# Recognizing a mixed acidic and nonpolar surface with a nanobody

A surface that mixes carboxylates with hydrophobic side chains poses a double problem: a binder must cover the nonpolar groups without leaving the charges stripped of water and unpaired. The target here, Defective in cullin neddylation protein from Saccharomycetaceae, presented such a site, largely on helices.

Target sequence: MASGTTNVSQQQVDKFRNAQIPEQLEDEILDVYARYSLDQDMTLRDLDGYFTDLEMPEELTKLVRRDEVVIPGTDVIDFSKIVKITYWLLIFMDNAAIVDDFWQLLVTCSGRDKQFPNVEWKDHVLGPNELKRIADFADMDDSSGVLDQLMKCATQGNRRYITYLDFAIILGKLGYLRF

Starting nanobody (VHH): EVQLLESGGGLVQAGDSLRLSCAASGRSLFRREMGWFRQAPGKEREFVAAIKRFSTDIYYADSVKGRFTISRDNAKNTVYLQMNSLKPEDTAIYYCAASRPFLSDSYDDQDEYNYWGQGTQVTVSS

Folding the sequences together gives this model.
Amino acid sequence: MASGTTNVSQQQVDKFRNAQIPEQLEDEILDVYARYSLDQDMTLRDLDGYFTDLEMPEELTKLVRRDEVVIPGTDVIDFSKIVKITYWLLIFMDNAAIVDDFWQLLVTCSGRDKQFPNVEWKDHVLGPNELKRIADFADMDDSSGVLDQLMKCATQGNRRYITYLDFAIILGKLGYLRF
Amino acid sequence: EVQLLESGGGLVQAGDSLRLSCAASGRSLFRREMGWFRQAPGKEREFVAAIKRFSTDIYYADSVKGRFTISRDNAKNTVYLQMNSLKPEDTAIYYCAASRPFLSDSYDDQDEYNYWGQGTQVTVSS
Repeated sequence: MASGTTNVSQQQVDKFRNAQIPEQLEDEILDVYARYSLDQDMTLRDLDGYFTDLEMPEELTKLVRRDEVVIPGTDVIDFSKIVKITYWLLIFMDNAAIVDDFWQLLVTCSGRDKQFPNVEWKDHVLGPNELKRIADFADMDDSSGVLDQLMKCATQGNRRYITYLDFAIILGKLGYLRF
Repeated sequence: EVQLLESGGGLVQAGDSLRLSCAASGRSLFRREMGWFRQAPGKEREFVAAIKRFSTDIYYADSVKGRFTISRDNAKNTVYLQMNSLKPEDTAIYYCAASRPFLSDSYDDQDEYNYWGQGTQVTVSS
């Protein structure tokens, strides 16, 4: 058990939010990152190789967005960002049962799986219409704009939809992921 | 590539305790679910315990719940199995195993583990 109930939830949220990565794991990430950054900057074209060298599953890494890894306005990989997202992906893998169960429930309640039956579960996206259908299913009153606020929080206002990865990040920030 | 080496086995009497260690070399165990399996003479290998890579999510076979404790020390890249209140039916070769990097909900399925140690013998006399 990570910590007590009152301090564990906020302490765990702070550890997740701040990406307080164990030193041994950070060193391993640095070793792989160095393969792509010794002679020139690591860029987006190196990202697939980086994740492959770390043996990360493609069905998860394909969801990683450009703005989660690059220096703004460039294709150059920001080391702090790549460390953070790599650490978060490992946490999501360790919590896959809960993340997958909740995501599949959301996809089902949204009707997305019936509308797009050939899309893999992790590849679905949930936009405003899907979130409204989920809220209706859960018998939630959305007259106060809660769904719009949730969308903005999850996407930093940059998107009108959330992904599996966005949802996993929300769970981490809410203290539902153990690590 | 991960190489696993078990230690701590031996001959003990019923009711005694033993602590098995599984030291890993090569890559970090942080990225893997770890498990202990055992195989008694003339029987199929069976699941004993498993531990998630970051969390305290821990799973035990019913036959060892309350007596065995799995733990990990990431700084030493080592997984432990503390075995208390040992019984003659615990006699077996104990194997440490590491999962593939992405393991779904099959923590007790030995086919989901792709690295195995050589095993250590535990013999419990009555």

All structures were computed, and each effect described rests on a model's assessment of the predicted interface, not on a measurement. Residues are numbered sequentially along each chain, without an antibody numbering scheme.

In the starting model, the binder's CDR1 residues Arg27, Arg31 and Arg32 formed salt bridges with target Glu55. CDR2 gathered around target Asp94 and its nonpolar neighbours, while CDR3 rested on target Glu55 and Pro57. Each step was made from, and compared with, the best design up to that point, called the working design.

## The nonpolar contacts of CDR1 and CDR3

With p.Phe30Arg/p.Phe102Tyr in the binder, the complex was predicted to form less readily. Binder Phe30 had lain against target Pro22 and Leu25, and binder Phe102 against target Pro57. The variant could not be placed reliably and was dropped. A charge may have been unwelcome beside the nonpolar partners of position 30, but the step did not separate the two substitutions.

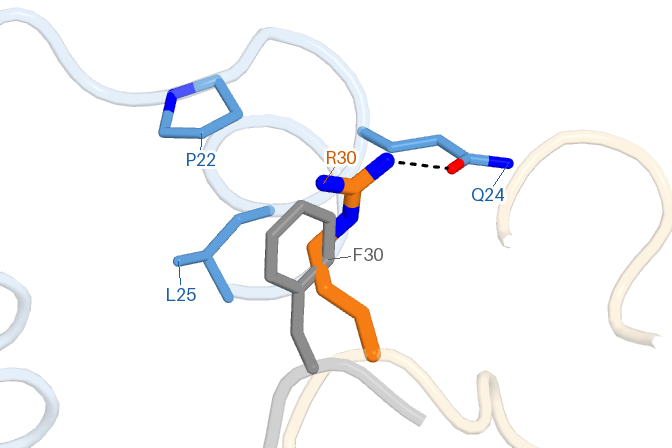
The p.Phe30Arg site, with the old side chain in gray, the new one in orange, and target Pro22, Gln24 and Leu25 in blue. In every panel, a dashed line is a polar contact in that particular model; the text counts only contacts that most of the models share.

When the binder acquired p.Phe30Leu, the modelled complex was about as stable as before. Leucine kept the contact with target Leu25 and exchanged target Pro22 for Gln24, suggesting that an aliphatic group could serve here in place of a ring. The working design retained Phe30.

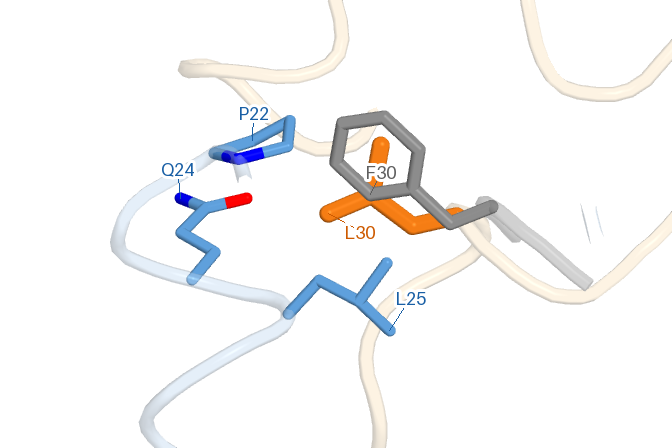
Substitution p.Phe30Leu beside target Pro22, Gln24 and Leu25.

## Around target Asp94 and Glu55

For predicted binding, p.Arg53Lys was harmful. Binder Arg53 had leaned on target Met93 and Asp94, holding the latter through a salt bridge and a backbone hydrogen bond. The lysine variant had no dependable pose. Since the charge was conserved, the reach or shape of the guanidinium group probably mattered, and arginine stayed.

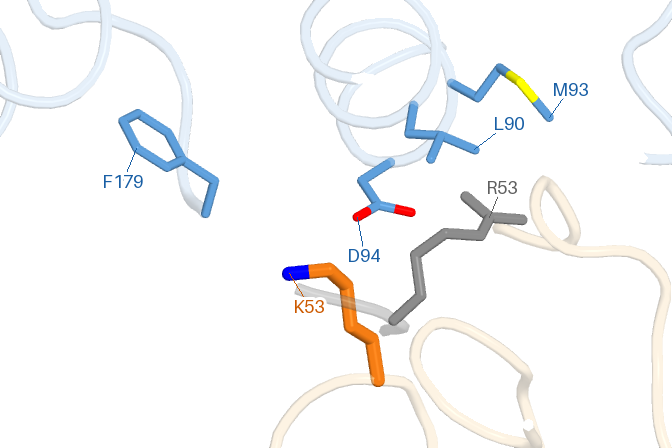
Substitution p.Arg53Lys among target Leu90, Met93, Asp94 and Phe179.

After p.Pro101Arg, the complex was expected to form less readily. Binder Pro101 had sat against target Glu55. Although arginine might seem a natural partner for that acid, the model found no convincing arrangement, perhaps for lack of room. The substitution was discarded.

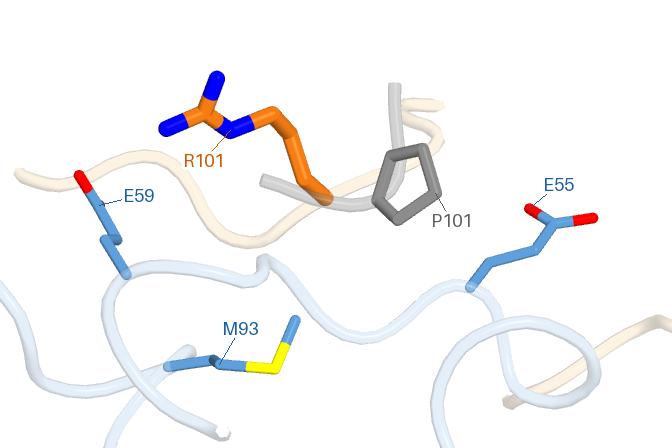
Substitution p.Pro101Arg near target Glu55, Glu59 and Met93.

Given p.Ser28Leu/p.Phe54Tyr, the computed complex was less stable. Binder Ser28 had only grazed target Gln24 and Glu28, whereas binder Phe54 had nestled among target Tyr87, Leu90, Ile91, Asp94 and Phe179. Burying a hydroxyl in that mostly nonpolar patch could have been costly, but the pose was uncertain and the leucine might also have been responsible. Neither was kept.

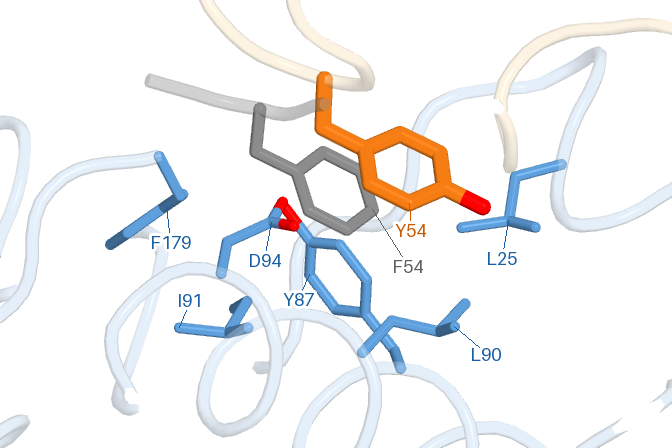
Substitution p.Phe54Tyr with target Tyr87, Leu90, Ile91, Asp94 and Phe179.

For modelled binding, p.Arg32Tyr was beneficial, and it entered the working design. A salt bridge to target Glu55 became a hydrogen bond. Elsewhere, binder Pro101 gained contact with target Met93, and binder Arg31 lost contact with target Leu90. With binder Arg27 and Arg31 already paired to that glutamate, a neutral donor plausibly eased the crowding of positive charge.

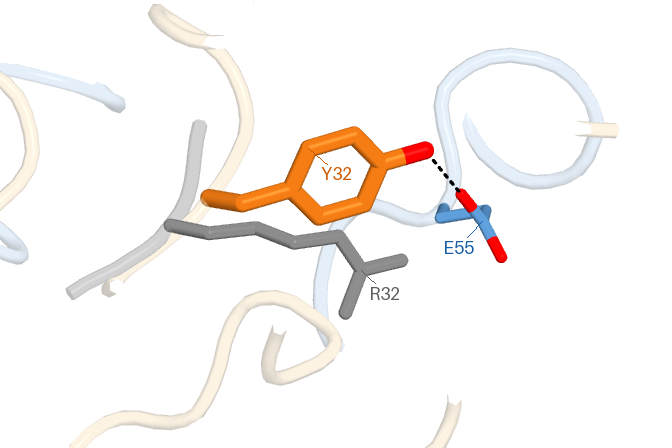
Substitution p.Arg32Tyr beside target Glu55.

Once the binder underwent p.Tyr32Asn/p.Asp105Glu, the complex was predicted to form far less readily, and the pair was rejected. Binder Tyr32 had bonded to target Glu55, while binder Asp105 had merely brushed target Ala97. Asparagine may have been too short to reach the glutamate, though without a reliable pose or separate variants the cause remained open.

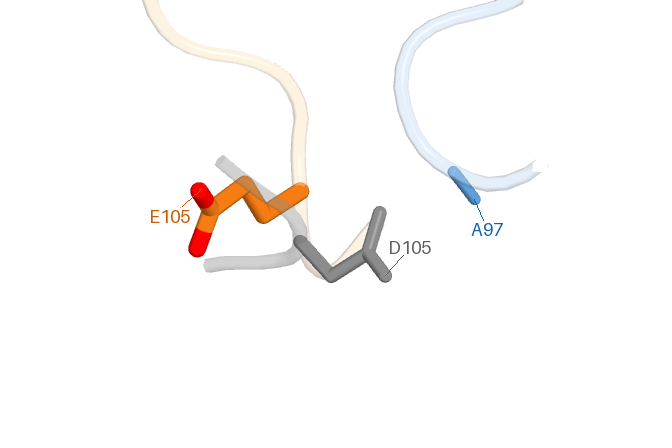
Substitution p.Asp105Glu beside target Ala97.

With p.Arg53Lys/p.Phe54Pro, the modelled complex was far less stable. Both original binder residues had made backbone hydrogen bonds to target Asp94 in addition to their side-chain contacts. The variant could not be positioned with confidence and was set aside. Lysine alone had already been unfavourable; proline, lacking both an aromatic ring and an amide hydrogen, probably compounded the loss.

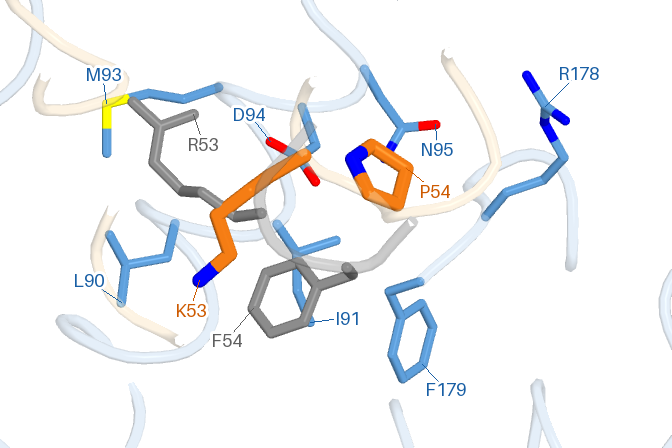
The p.Arg53Lys/p.Phe54Pro variant laid onto the earlier design's pose, with target Leu90, Ile91, Met93, Asp94 and Phe179.

## CDR1 and CDR3 along the target's glutamates

For predicted binding, p.Ser28Thr/p.Phe102Tyr was beneficial, and both were carried forward. Binder Thr28 kept the backbone hydrogen bond that serine by then made to target Glu28, adding a further hydrogen bond and packing. Binder Phe102 no longer had a persistent partner, but tyrosine lay against target Pro57, Glu59, Leu60, Met93 and Ala96 and bonded to target Lys122. Binder Pro101 loosened from target Met93.

Either substitution could have supplied the gain. The same tyrosine had accompanied p.Phe30Arg earlier, which cast suspicion on that arginine, although the background had since changed.

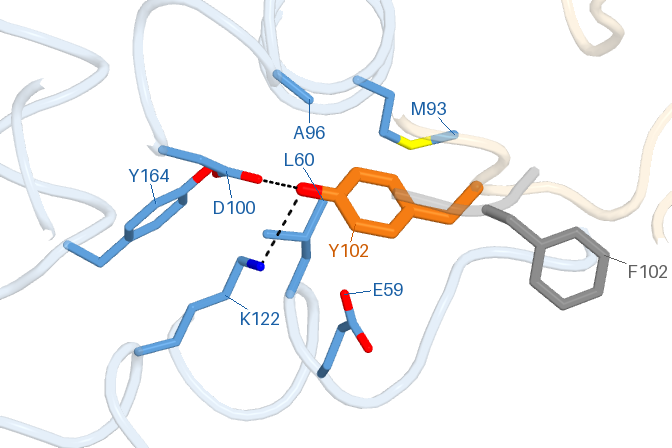
Substitution p.Phe102Tyr with target Glu59, Leu60, Met93, Ala96 and Lys122.

After p.Tyr32His, the complex was expected to form less readily. The hydrogen bond to target Glu55 disappeared, and histidine found no lasting contact in its place. The shorter side chain apparently could not span the gap, so binder Tyr32 remained.

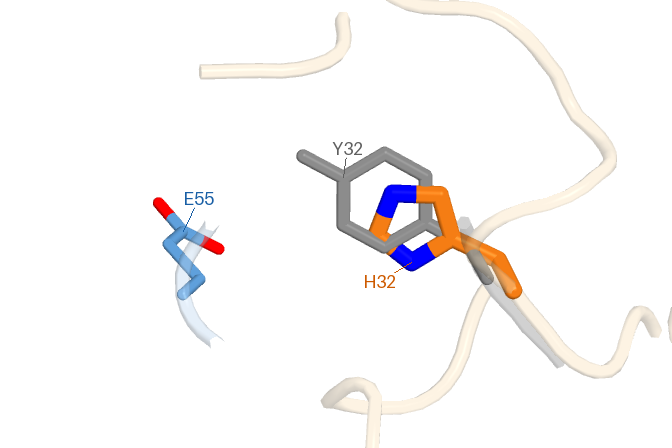
Substitution p.Tyr32His beside target Glu55.

When the binder acquired p.Ser55Asn/p.Pro101Gly, the computed complex was more stable, and this became the working design. Neither residue at binder position 55 engaged the target consistently. Binder Pro101 had skimmed target Glu55, Pro57 and Met93, and glycine skimmed only the methionine. These contacts did not explain the gain; a more flexible CDR3 was one possibility.

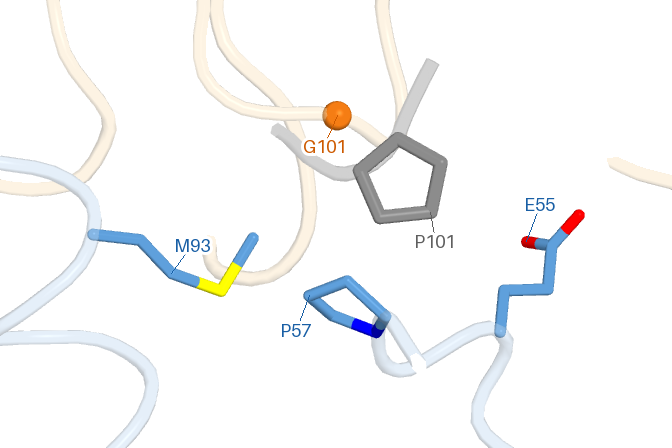
Substitution p.Pro101Gly near target Glu55, Pro57 and Met93.

For modelled binding, p.Arg27Lys/p.Gly101Pro was harmful, and neither was retained. Binder Lys27 gave up the salt bridge to target Glu55 and only grazed target Glu28. The restored proline pressed on target Glu55, Pro57 and Met93, yet binder Arg31 lost its hydrogen bond to the backbone of target Leu54, and binder Arg100 left target Glu55. The added packing seemingly did not repay the disturbed network, whichever substitution was chiefly responsible.

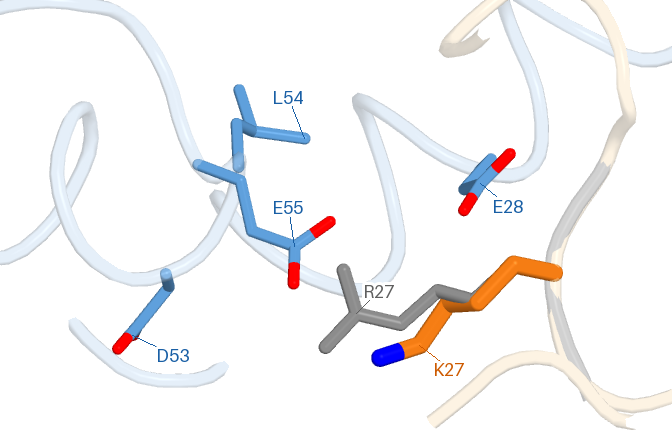
Substitution p.Arg27Lys with target Glu28, Asp53, Leu54 and Glu55.

## The helical surfaces beneath CDR1 and CDR2

With p.Thr28Val/p.Arg53Ala, the complex was predicted to form far less readily. Valine lacked the hydroxyl that binder Thr28 had offered target Glu28. Alanine could not reproduce binder Arg53's salt bridge to target Asp94 or its reach across target Leu90 and Met93. No trustworthy pose emerged, and either loss could have contributed. The working design stood.

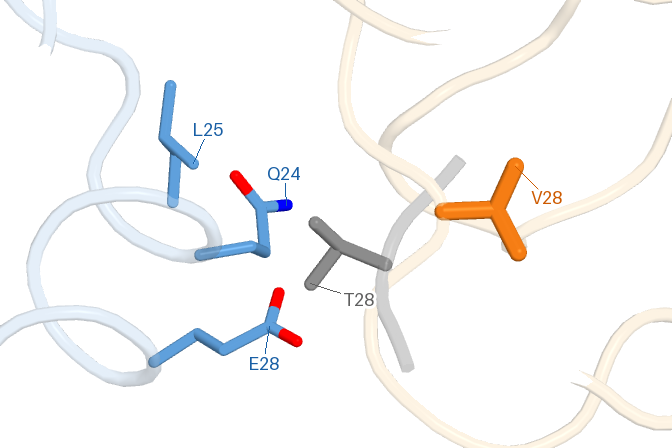
Substitution p.Thr28Val, with the variant laid onto the earlier design's pose, near target Gln24, Leu25 and Glu28.

Given p.Phe54Leu, the modelled complex was less stable. Leucine still met target Tyr87, Leu90 and Ile91 and kept the backbone bond to target Asp94, but no longer packed against that aspartate or target Phe179. Binder Asn55 gained hydrogen bonds to target Asp94 and contact with target Arg178, while binder Thr56 lost its hold on that arginine. The broader ring apparently covered this patch better, and it was retained.

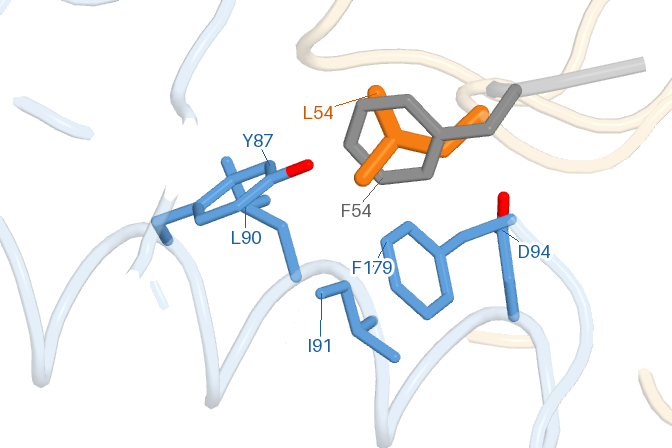
Substitution p.Phe54Leu among target Tyr87, Leu90, Ile91, Asp94 and Phe179.

For predicted binding, p.Phe30Ile/p.Arg53His was very harmful, and the pair was discarded. Binder Ile30 preserved the contacts with target Pro22 and Leu25. Binder His53 reduced the salt bridge with target Asp94 to a hydrogen bond and no longer reached target Leu90. Binder Arg31 also lost its packing on target Glu28 and its salt bridge to target Glu55. Histidine seemed the likelier cause, although it was not tested alone.

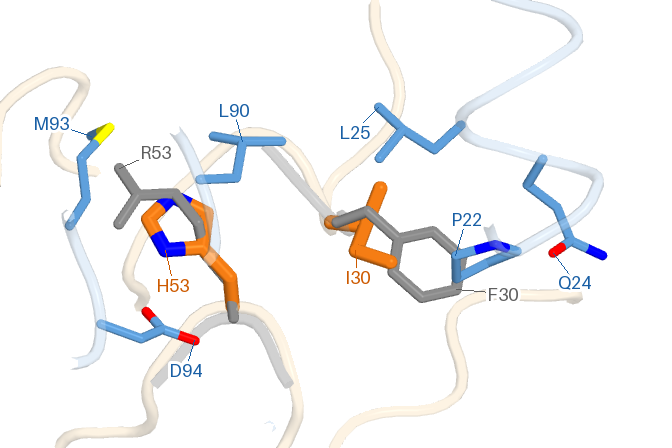
Substitutions p.Phe30Ile/p.Arg53His with target Pro22, Leu25, Leu90, Met93 and Asp94.

## The interface as a whole

The best design overall carried p.Ser28Thr/p.Arg32Tyr/p.Ser55Asn/p.Pro101Gly/p.Phe102Tyr. Its interface was modelled with confidence, and its predicted binding was far better than that of the starting nanobody.

Final sequence: EVQLLESGGGLVQAGDSLRLSCAASGRTLFRYEMGWFRQAPGKEREFVAAIKRFNTDIYYADSVKGRFTISRDNAKNTVYLQMNSLKPEDTAIYYCAASRGYLSDSYDDQDEYNYWGQGTQVTVSS

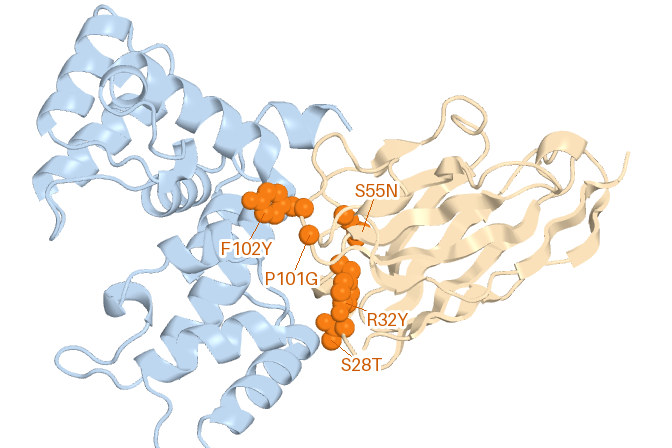
The whole final complex, with the target in pale blue, the binder in pale orange, and side chains that differ from the start as orange spheres.

The predictions favoured a CDR2 with arginine at position 53 for target Asp94 and phenylalanine at 54 for the adjacent nonpolar patch, supported by binder Thr56 and Asp57 at target Arg178. In CDR1, they favoured Arg27 and Arg31 paired with target Glu55, together with a long neutral donor, tyrosine, at 32. Binder position 30 accepted either phenylalanine or leucine. Binder Thr28 and Tyr102, which combined packing with hydrogen bonding, were favoured as a pair, as were binder Asn55 and Gly101, for less evident reasons.

The predictions argued against replacing binder Arg53 or Phe54, even conservatively, against shortening the donor at 32, and against arginine at 101. On this acidic surface, the reach and shape of a side chain appeared to count for more than added positive charge.